Interviewer: The target is a NUDIX domain-containing protein: MNSRTIVSAIIEKDNKLLFGRKSPNIGPYPNTWHLLGGGMKKNETFESAVRREVKEEANIDVEIIEKVGVDEDDEPNKHGQLTHYIFHVYKVRYISGEIKPGDDITELKWIDKDKINELDLCRPSKKLFSD

The starting antibody Fv, with heavy (HC) and light (LC) chains each numbered sequentially, is: VH: EVQLVESGGGLVQPGGSLRLSCAASGFNLSSDNLHWVRQAPGKGLEWVGWIRPEYKRRNYADSVKGRFTISADTSKNTAYLQMNSLRAEDTAVYYCARDVMDSEKGRNIAGVLGYWGQGTLVTVSS VL: DIQMTQSPSSLSASVGDRVTITCRASQDTRNEEAWYQQKPGKAPKLLIYSANQLQSGVPSRFSGSGSGTDFTLTISSLQPEDFATYYCQQSFGVLTTFGQGTKVEIK

Co-folded model of the target and the binder:
């Protein structure tokens, strides 16, 4: 089974978190809301990857608060191959910029922390935000 | 003055259940990672699992997954380890532990255990 | 899972000796590696984190080195209070794991 390491960003602005959604045919967790993030570039730190992915996917700048932890999940990739994903999860704070979907993201949404359970979350985000 | 105090250890029969408590003081449990680590008599350290209470995020070692549950009551600043279907190999001293604070950066270092309780003994025997 | 293998399992040394303990990870840890000291009947105590960062209050005779998969704890001049068991740990993987321990005994 393929294995892939990615970063995920819990993006905070005031009492809200930012989520994204991809087109139905792109990547793991189709048609669900997920944290922004993605793979690492050569010689890239996790923190650099977090800032870069957030900028690419949402056009905003963020400040790293801390690493929350490491999560895993198995899901078919965009080619249908079952993949073991390893998520390095970071808590980050919004600094500047107007959100604008980029890369594979088609929709972005700031969600009040108390309303996150109303979203159709991908499996890793369900684990992270479930009561 | 970070303190962690485990309680609830004791003697239990195989197949039984026991709940351990970790009372925290000197910090707010809700925004920190709390870990359970165990040590069988005469053996090394084995990480059991962790919780990030503000996100209800938790994970477990394969040896306990499905049998143990970590939870927290942030109003009491207390974490819990619920142990079910106990086996003889679960006999150990159980520690709770918290991520270290890097004083220069002013942030926790995830998964590095800077603060430990005194431990509580769980004995699983007929 | 990332396995941590310590060497040696035990050693005998005298006060004043230089002691080295090695730890090998089965996979790259991105230097998220730590060292702990444990004395009988006590909880472990953090010595080194991030492979080479000395924890506050830990004597400077302790040092960590290495990167990726290979790590070393060094005690430059062993003191009577350093006779203990030492554990390495990785915190990079989904599951945090410890080495099996190295017992440092008086010769």
């Amino acid at each position: 089974m393929n294995s892939r390491t990615i970063v995920s960003a819990i993006i905070e602005k005031d009492n809200k978190l930012l989520f994204g959604r991809k087109s139905p045919n792109i990547g793991p967790y189709p048609n669900t809301w997920h944290l922004l993030g993605g793979g690492m570039k050569k010689n890239e730190t996790f923190e650099s990857a977090v800032r870069r992915e957030v900028k690419e996917e949402a056009n905003i700048d963020v400040e790293i608060i801390e690493k929350v932890g490491v999560d895993e999940d198995d899901e078919p990739n965009k080619h249908g191959q079952l993949t073991h994903y390893i998520f390095h999860v970071y808590k980050v704070r919004y600094i500047s910029g107007e959100i604008k979907p980029g890369d594979d993201i088609t929709e972005l949404k700031w969600i009040d922390k108390d309303k996150i359970n109303e979203l159709d979350l991908c499996r890793p985000s369900k684990k992270l935000f479930s009561d | 003055e970070v303190q962690l105090v485990e309680s609830g250890g004791g003697l239990v029969q195989p197949g039984g259940s026991l709940r351990l408590s970790c009372a925290a003081s000197g910090f707010n449990l809700s925004s920190d990672n709390l870990h359970w680590v165990r040590q069988a008599p005469g053996k090394g350290l084995e990480w059991v699992g962790w919780i990030r209470p503000e996100y209800k995020r938790r994970n477990y070692a394969d040896s306990v997954k499905g049998r143990f549950t970590i939870s927290a009551d942030t109003s009491k600043n207390t974490a819990y380890l619920q142990m079910n279907s106990l086996r003889a190999e679960d006999t150990a001293v159980y520690y709770c532990a918290r991520d270290v604070m890097d004083s220069e950066k002013g942030r926790n270092i995830a998964g590095v255990l800077g603060y430990w309780g005194q431990g509580t003994l769980v004995t699983v025997s007929s | 899972d990332i396995q941590m293998t310590q060497s040696p399992s035990s050693l005998s040394a005298s006060v004043g000796d230089r002691v080295t303990i090695t730890c090998r990870a089965s996979q790259d840890t991105r230097n998220e590696e730590a060292w702990y000291q444990q004395k009988p009947g006590k909880a472990p105590k953090l010595l080194i984190y991030s492979a080479n960062q000395l924890q506050s209050g830990v004597p400077s005779r302790f040092s960590g080195s290495g990167s990726g998969t290979d790590f070393t704890l060094t005690i430059s001049s062993l003191q009577p209070e350093d006779f203990a068991t030492y554990y390495c740990q990785q915190s990079f993987g989904v599951l945090t794991t410890f080495g099996q321990g190295t017992k440092v005994e008086i010769k």

All structures and binding effects here, however plausible, are computed rather than measured.

What happens with HC Arg52 to Gln, in CDR-H2?

Designer: The variant ranks far worse. HC Arg52 forms a salt bridge with target Glu66, although it also lies near the like-charged target Lys91. With Gln there is no reliable pose to inspect, but I infer that the charge pairing is worth more than relief from that repulsion.

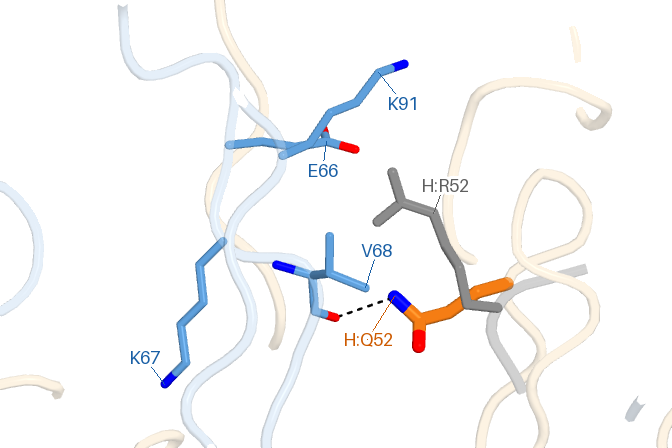
HC Arg52 to Gln, with the old side chain in gray, the new one in orange, and target Glu66, Lys67, Val68 and Lys91 in blue. Dashes in these pictures mark polar contacts in a single prediction; a bond that most other predictions lack is treated as absent in the text.

Interviewer: How about LC Gly93 to Glu, in CDR-L3?

Designer: The modelled interaction gets much weaker. The glycine only grazes target Val70, and the variant cannot be placed with confidence. Glycine needs little room and allows unusual backbone angles, and either property could matter in this loop.

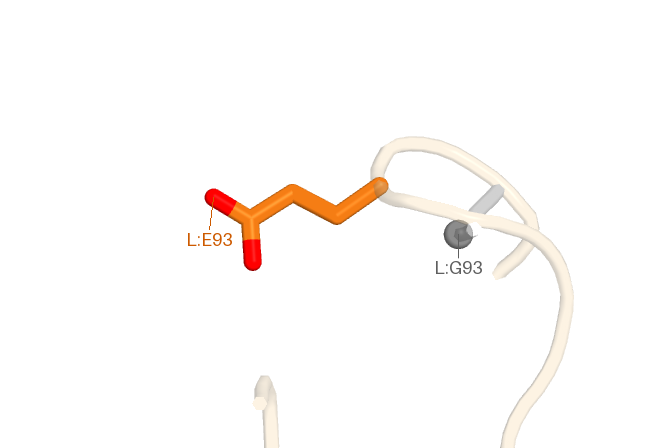
LC Gly93 to Glu, with no target residue near enough to draw.

Interviewer: And LC Gly93 to Asn?

Designer: It ranks worse. Asn brushes target Val70 and Ile86. Elsewhere, new contacts appear, including a hydrogen bond from HC Arg52 to the backbone of target Val68, while HC Tyr55 loses its hydrogen bond to target Glu12. These mixed changes don't clearly explain the decline, and the starting sequence remains the working design.

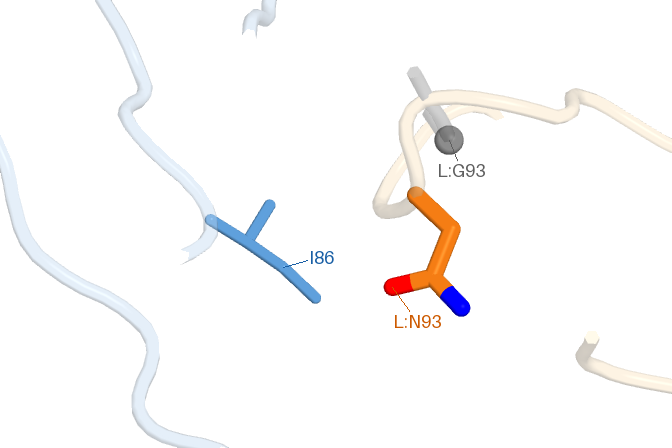
LC Gly93 to Asn, beside target Ile86.

Interviewer: What does LC Arg30 to Pro do in CDR-L1?

Designer: This variant ranks better and becomes the working design. Arg rests against target Phe46, whereas Pro makes no lasting contact with the target, so the contacts don't account for the gain. Removing a long, charged side chain from beside an aromatic ring may help.

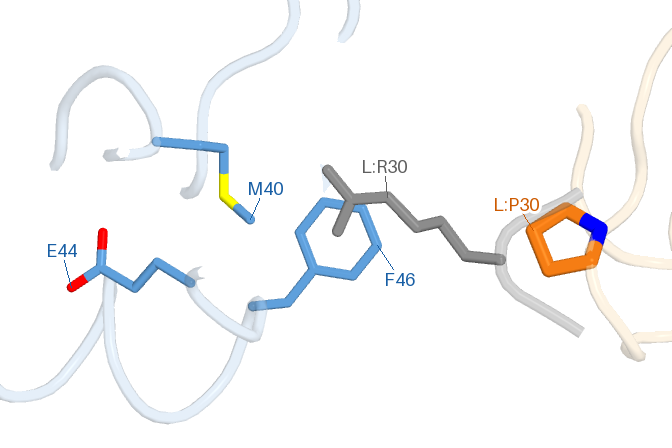
LC Arg30 to Pro, with target Met40, Glu44 and Phe46.

Interviewer: What about HC Arg57 to Val, in CDR-H2?

Designer: The modelled interaction gets weaker. In the working design, Arg lies against target Asp71, Lys127 and Leu128, forming a salt bridge with the aspartate. Val keeps only the contact with target Leu128. Its short, branched side chain probably reaches too little of this surface to make up for what is lost.

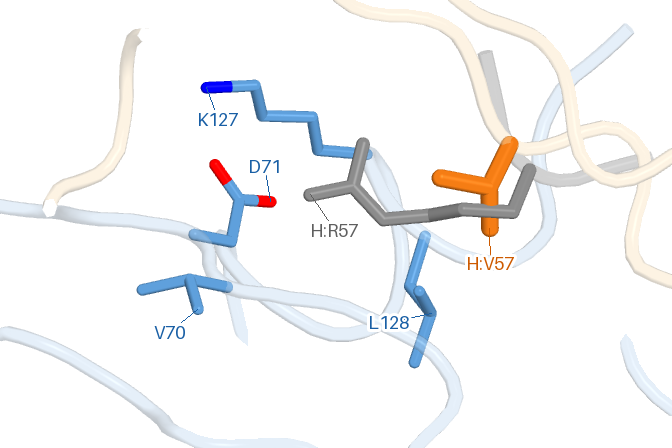
HC Arg57 to Val, with target Val70, Asp71, Lys127 and Leu128.

Interviewer: How does LC Gly93 to Gln fare?

Designer: It ranks far worse. The light touch of glycine on target Val70 gives way to a complex too uncertain to interpret. Since Gln and Asn are neutral, the negative charge of Glu cannot be the whole problem here. A need for glycine's size or flexibility would fit all three mutations.

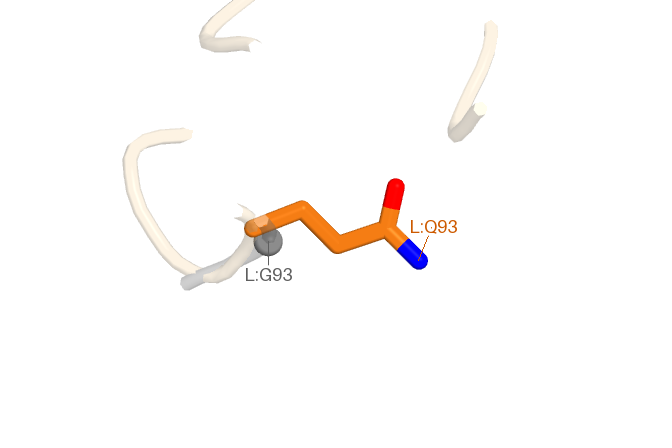
LC Gly93 to Gln, overlaid on the earlier design's pose, with no target residue near enough to draw.

Interviewer: Suppose CDR-H2 takes HC Tyr55 to Ile, HC Arg57 to Phe and HC Arg58 to Leu together?

Designer: The ranking is essentially unchanged, and none is carried forward. HC Tyr55 contacts target Ile10, Val68 and Phe129, of which Ile keeps only Phe129. HC Phe57 gives up the salt bridge but spreads over target Val68 through Asp71, plus Val89 and Leu128. HC Leu58 skims target Lys127, where Arg had no stable contact, and HC Trp50 meets target Gly69. Gains around HC position 57 may offset losses at 55, but the mutations aren't separated.

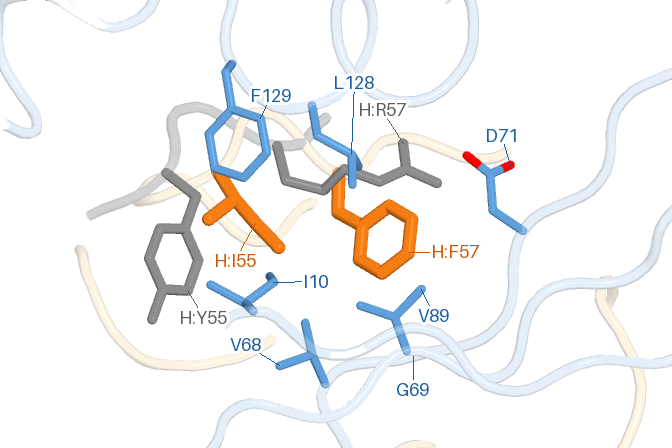
HC Arg57 to Phe and HC Tyr55 to Ile, with target Ile10, Val68, Gly69, Asp71, Val89, Leu128 and Phe129.

Interviewer: What comes of HC Asn33 to Leu, in CDR-H1?

Designer: A weaker modelled interaction. Asn hydrogen-bonds to the backbone of target Val68, which the Leu side chain cannot do, and Leu finds no steady partner. The pose shifts: HC Glu54 loses its salt bridge to target Lys91, and HC Tyr55 leaves target Ile10 and gains a hydrogen bond to target Glu66. The small amide may help keep the binder aligned on the target's strand.

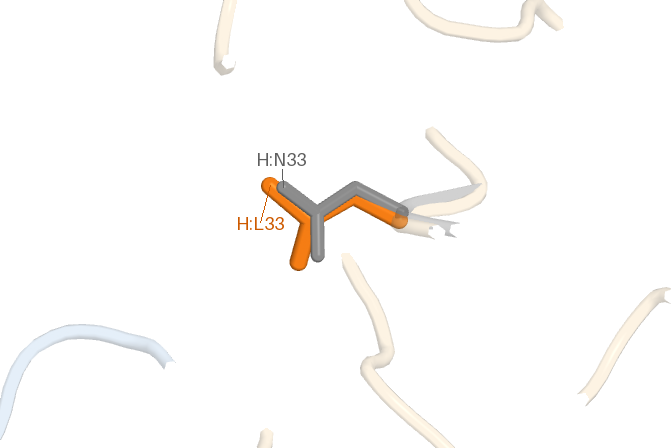
HC Asn33 to Leu, with the old binder overlaid on the new pose and no target residue near enough to draw.

Interviewer: And HC Asn33 to Gly, combined with HC Asn108 to Leu and LC Glu32 to Gln?

Designer: That ranks far worse, with no dependable pose. The mutations remove the side chain that bonds to the backbone of target Val68, replace a CDR-H3 residue that grazes target Glu66, and neutralize the CDR-L1 salt-bridge partner of target Lys67. Lost polar contacts are a plausible cause, though no single mutation can be blamed.

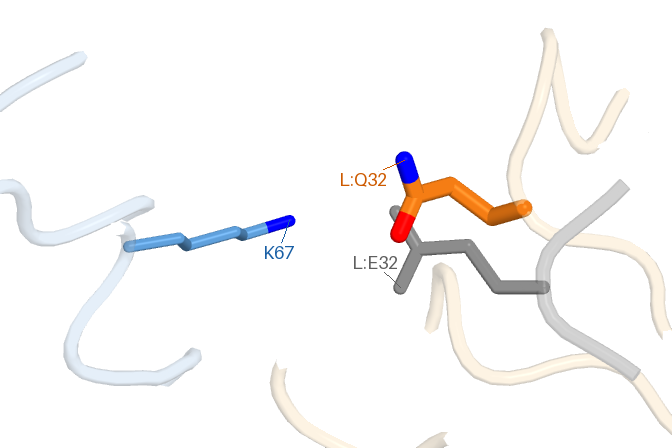
LC Glu32 to Gln, with target Lys67.

Interviewer: What about HC Ser31 to His, HC Tyr55 to Leu and HC Arg58 to Leu?

Designer: The combination ranks worse. In CDR-H1, His loses serine's faint contact with target Glu66. HC Leu55 still meets target Ile10, Val68 and Phe129, and HC Leu58 again brushes target Lys127. HC Arg57 moves off that lysine and gains a hydrogen bond to the backbone of target Val70. With so much preserved, the contacts offer no clear cause.

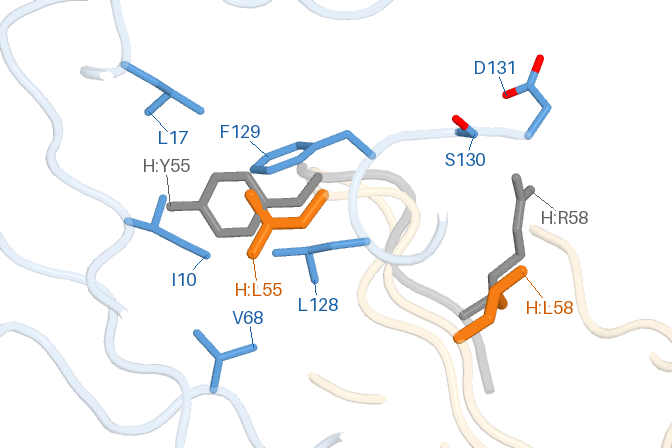
HC Tyr55 to Leu and HC Arg58 to Leu, with target residues including Ile10, Val68, Leu128 and Phe129.

Interviewer: What does HC Tyr55 to Lys do alone?

Designer: It makes the modelled interaction far weaker and leaves the pose uncertain. The tyrosine ring covers a hydrophobic patch made of target Ile10, Val68 and Phe129. Lys would bring a charge to that patch, close to target Lys91, which is probably costly.

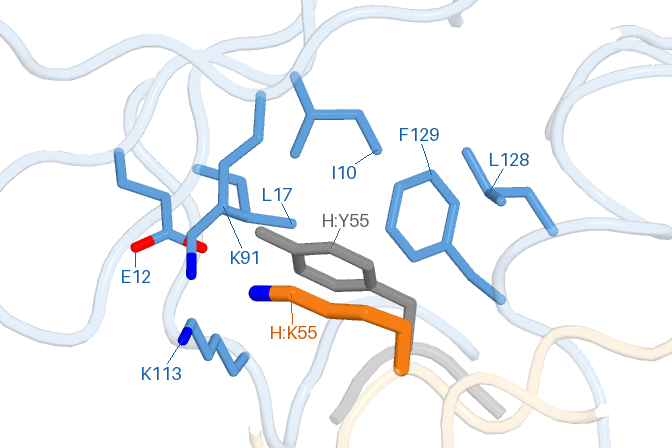
HC Tyr55 to Lys, overlaid on the earlier design's pose, with target residues including Ile10, Glu12, Lys91 and Phe129.

Interviewer: And HC Tyr55 to Ser?

Designer: This also ranks far worse, with no trustworthy placement. Ser retains a hydroxyl but lacks the ring that spans target Ile10, Val68 and Phe129. That suggests the position needs nonpolar bulk, and that avoiding charge is not enough.

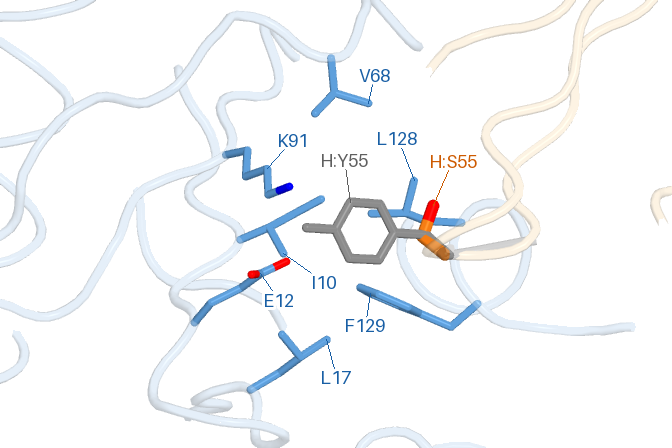
HC Tyr55 to Ser, overlaid on the earlier design's pose, with target residues including Ile10, Val68, Lys91 and Phe129.

Interviewer: How does HC Arg57 to Leu turn out?

Designer: The modelled interaction gets stronger, so HC Leu57 joins LC Pro30 in the working design. Leu stays against target Asp71 and Leu128, without arginine's salt bridge or its contact with target Lys127. HC Trp50 gains contact with target Gly69, while HC Lys56 loses a salt bridge to target Asp131. Charge at HC position 57 thus appears dispensable, provided a nonpolar replacement reaches further than Val does.

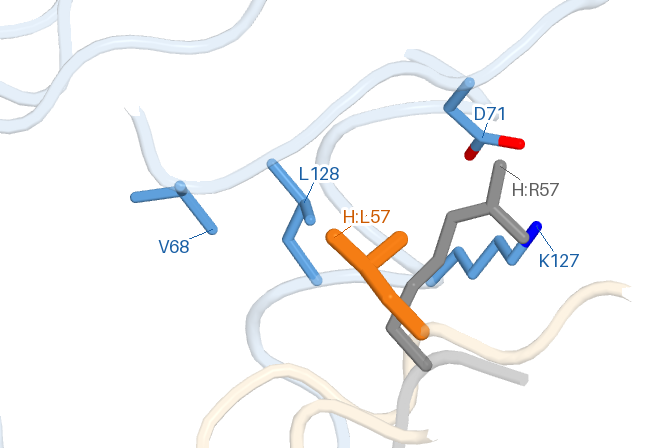
HC Arg57 to Leu, with the old binder overlaid on the new pose, beside target Val68, Asp71, Lys127 and Leu128.

Interviewer: In CDR-H3, what follows from HC Glu104 to Arg, HC Asn108 to Lys and HC Ala110 to Phe?

Designer: The variant ranks better, and all three enter the working design. HC Lys108 forms a salt bridge with target Glu66, which Asn only grazed. Where Ala met just target Lys67, HC Phe110 lies along the strand from Lys67 to Val70. HC position 104 has no persistent contact before or after.

Elsewhere, HC Trp50 and HC Leu57 extend their contact with the strand, HC Tyr55 gains a hydrogen bond to target Lys91, and LC Glu32 loses its salt bridge to target Lys67. The new charge pair and the broad ring both plausibly help, but neither is isolated.

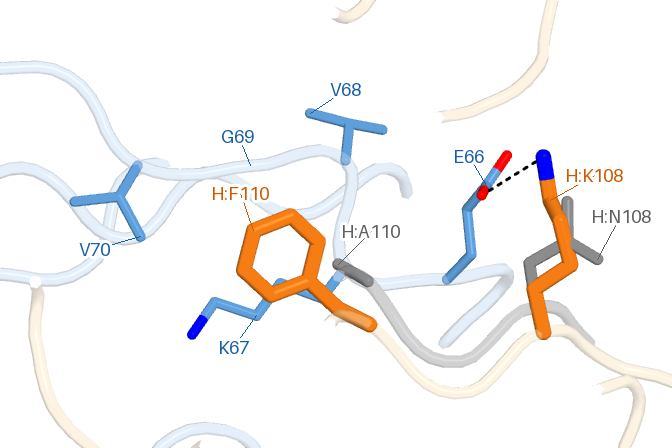
HC Ala110 to Phe and HC Asn108 to Lys, with target Glu66 through Val70.

Interviewer: What about LC Pro30 to Leu?

Designer: It ranks about the same, so Pro stays. Leu makes glancing contact with target Glu44 and Thr45, where Pro has nothing steady. Their similar standing suggests that the earlier gain owes more to removing Arg than to proline's rigidity.

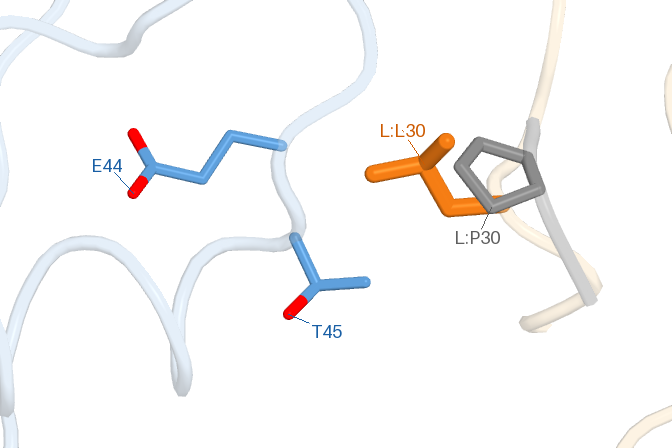
LC Pro30 to Leu, with target Glu44 and Thr45.

Interviewer: And HC Tyr55 to Asp?

Designer: The modelled interaction becomes much weaker. Asp keeps contact with target Val68 and forms a salt bridge to target Lys91 in place of the hydrogen bond, but it loses target Ile10 and Phe129. Another salt bridge appears between HC Lys65 and target Glu72. Those charge pairs apparently cannot replace coverage of the hydrophobic patch.

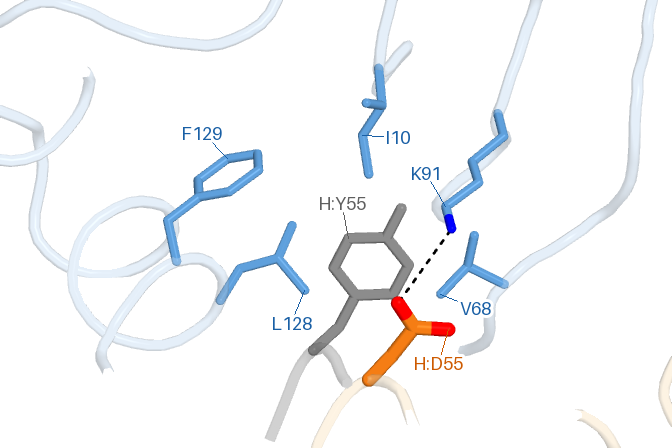
HC Tyr55 to Asp, with target Ile10, Val68, Lys91, Leu128 and Phe129.

Interviewer: Which design is best overall?

Designer: The one carrying LC Arg30 to Pro, HC Arg57 to Leu, HC Glu104 to Arg, HC Asn108 to Lys and HC Ala110 to Phe. It ranks far better than the start, and its interface is predicted with confidence. Its sequence is: VH: EVQLVESGGGLVQPGGSLRLSCAASGFNLSSDNLHWVRQAPGKGLEWVGWIRPEYKLRNYADSVKGRFTISADTSKNTAYLQMNSLRAEDTAVYYCARDVMDSRKGRKIFGVLGYWGQGTLVTVSS VL: DIQMTQSPSSLSASVGDRVTITCRASQDTPNEEAWYQQKPGKAPKLLIYSANQLQSGVPSRFSGSGSGTDFTLTISSLQPEDFATYYCQQSFGVLTTFGQGTKVEIK

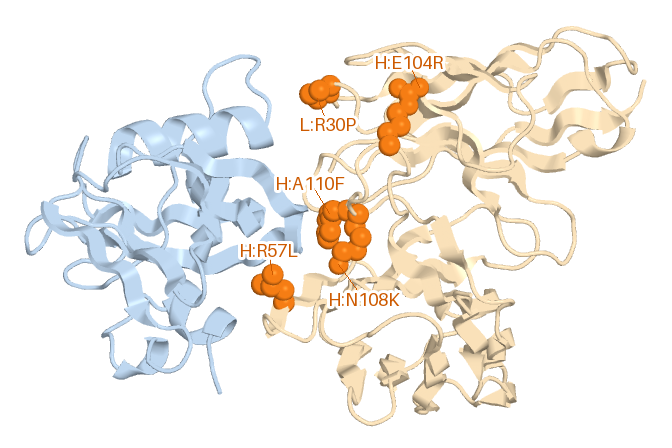
The whole final complex, with the target in pale blue, the binder in pale orange and side chains that differ from the start as orange spheres.

Interviewer: So what does this target want from a binder?

Designer: The predictions favor broad nonpolar coverage of the target's strand from Lys67 to Asp71 and of its neighbouring Ile10, Leu128 and Phe129. That comes from aromatic rings at HC Trp50, Tyr55 and Phe110, and from a hydrophobic side chain with enough reach at HC position 57. LC Phe92 and Val94 extend the coverage to target Phe46 and Ile86.

Around that core, they favor complementary charges: HC Arg52 and Lys108 for target Glu66, HC Glu54 for target Lys91, and HC Arg107 for target Glu47. Of these, only HC Arg52 is tested by a single mutation. They also favor keeping HC Asn33 and LC Gly93, and having Pro or Leu in place of Arg at LC position 30.

The choices to avoid, by these predictions, are a small polar or charged residue at HC position 55, a short Val at HC position 57, loss of the charge at HC position 52, and larger polar side chains at LC position 93.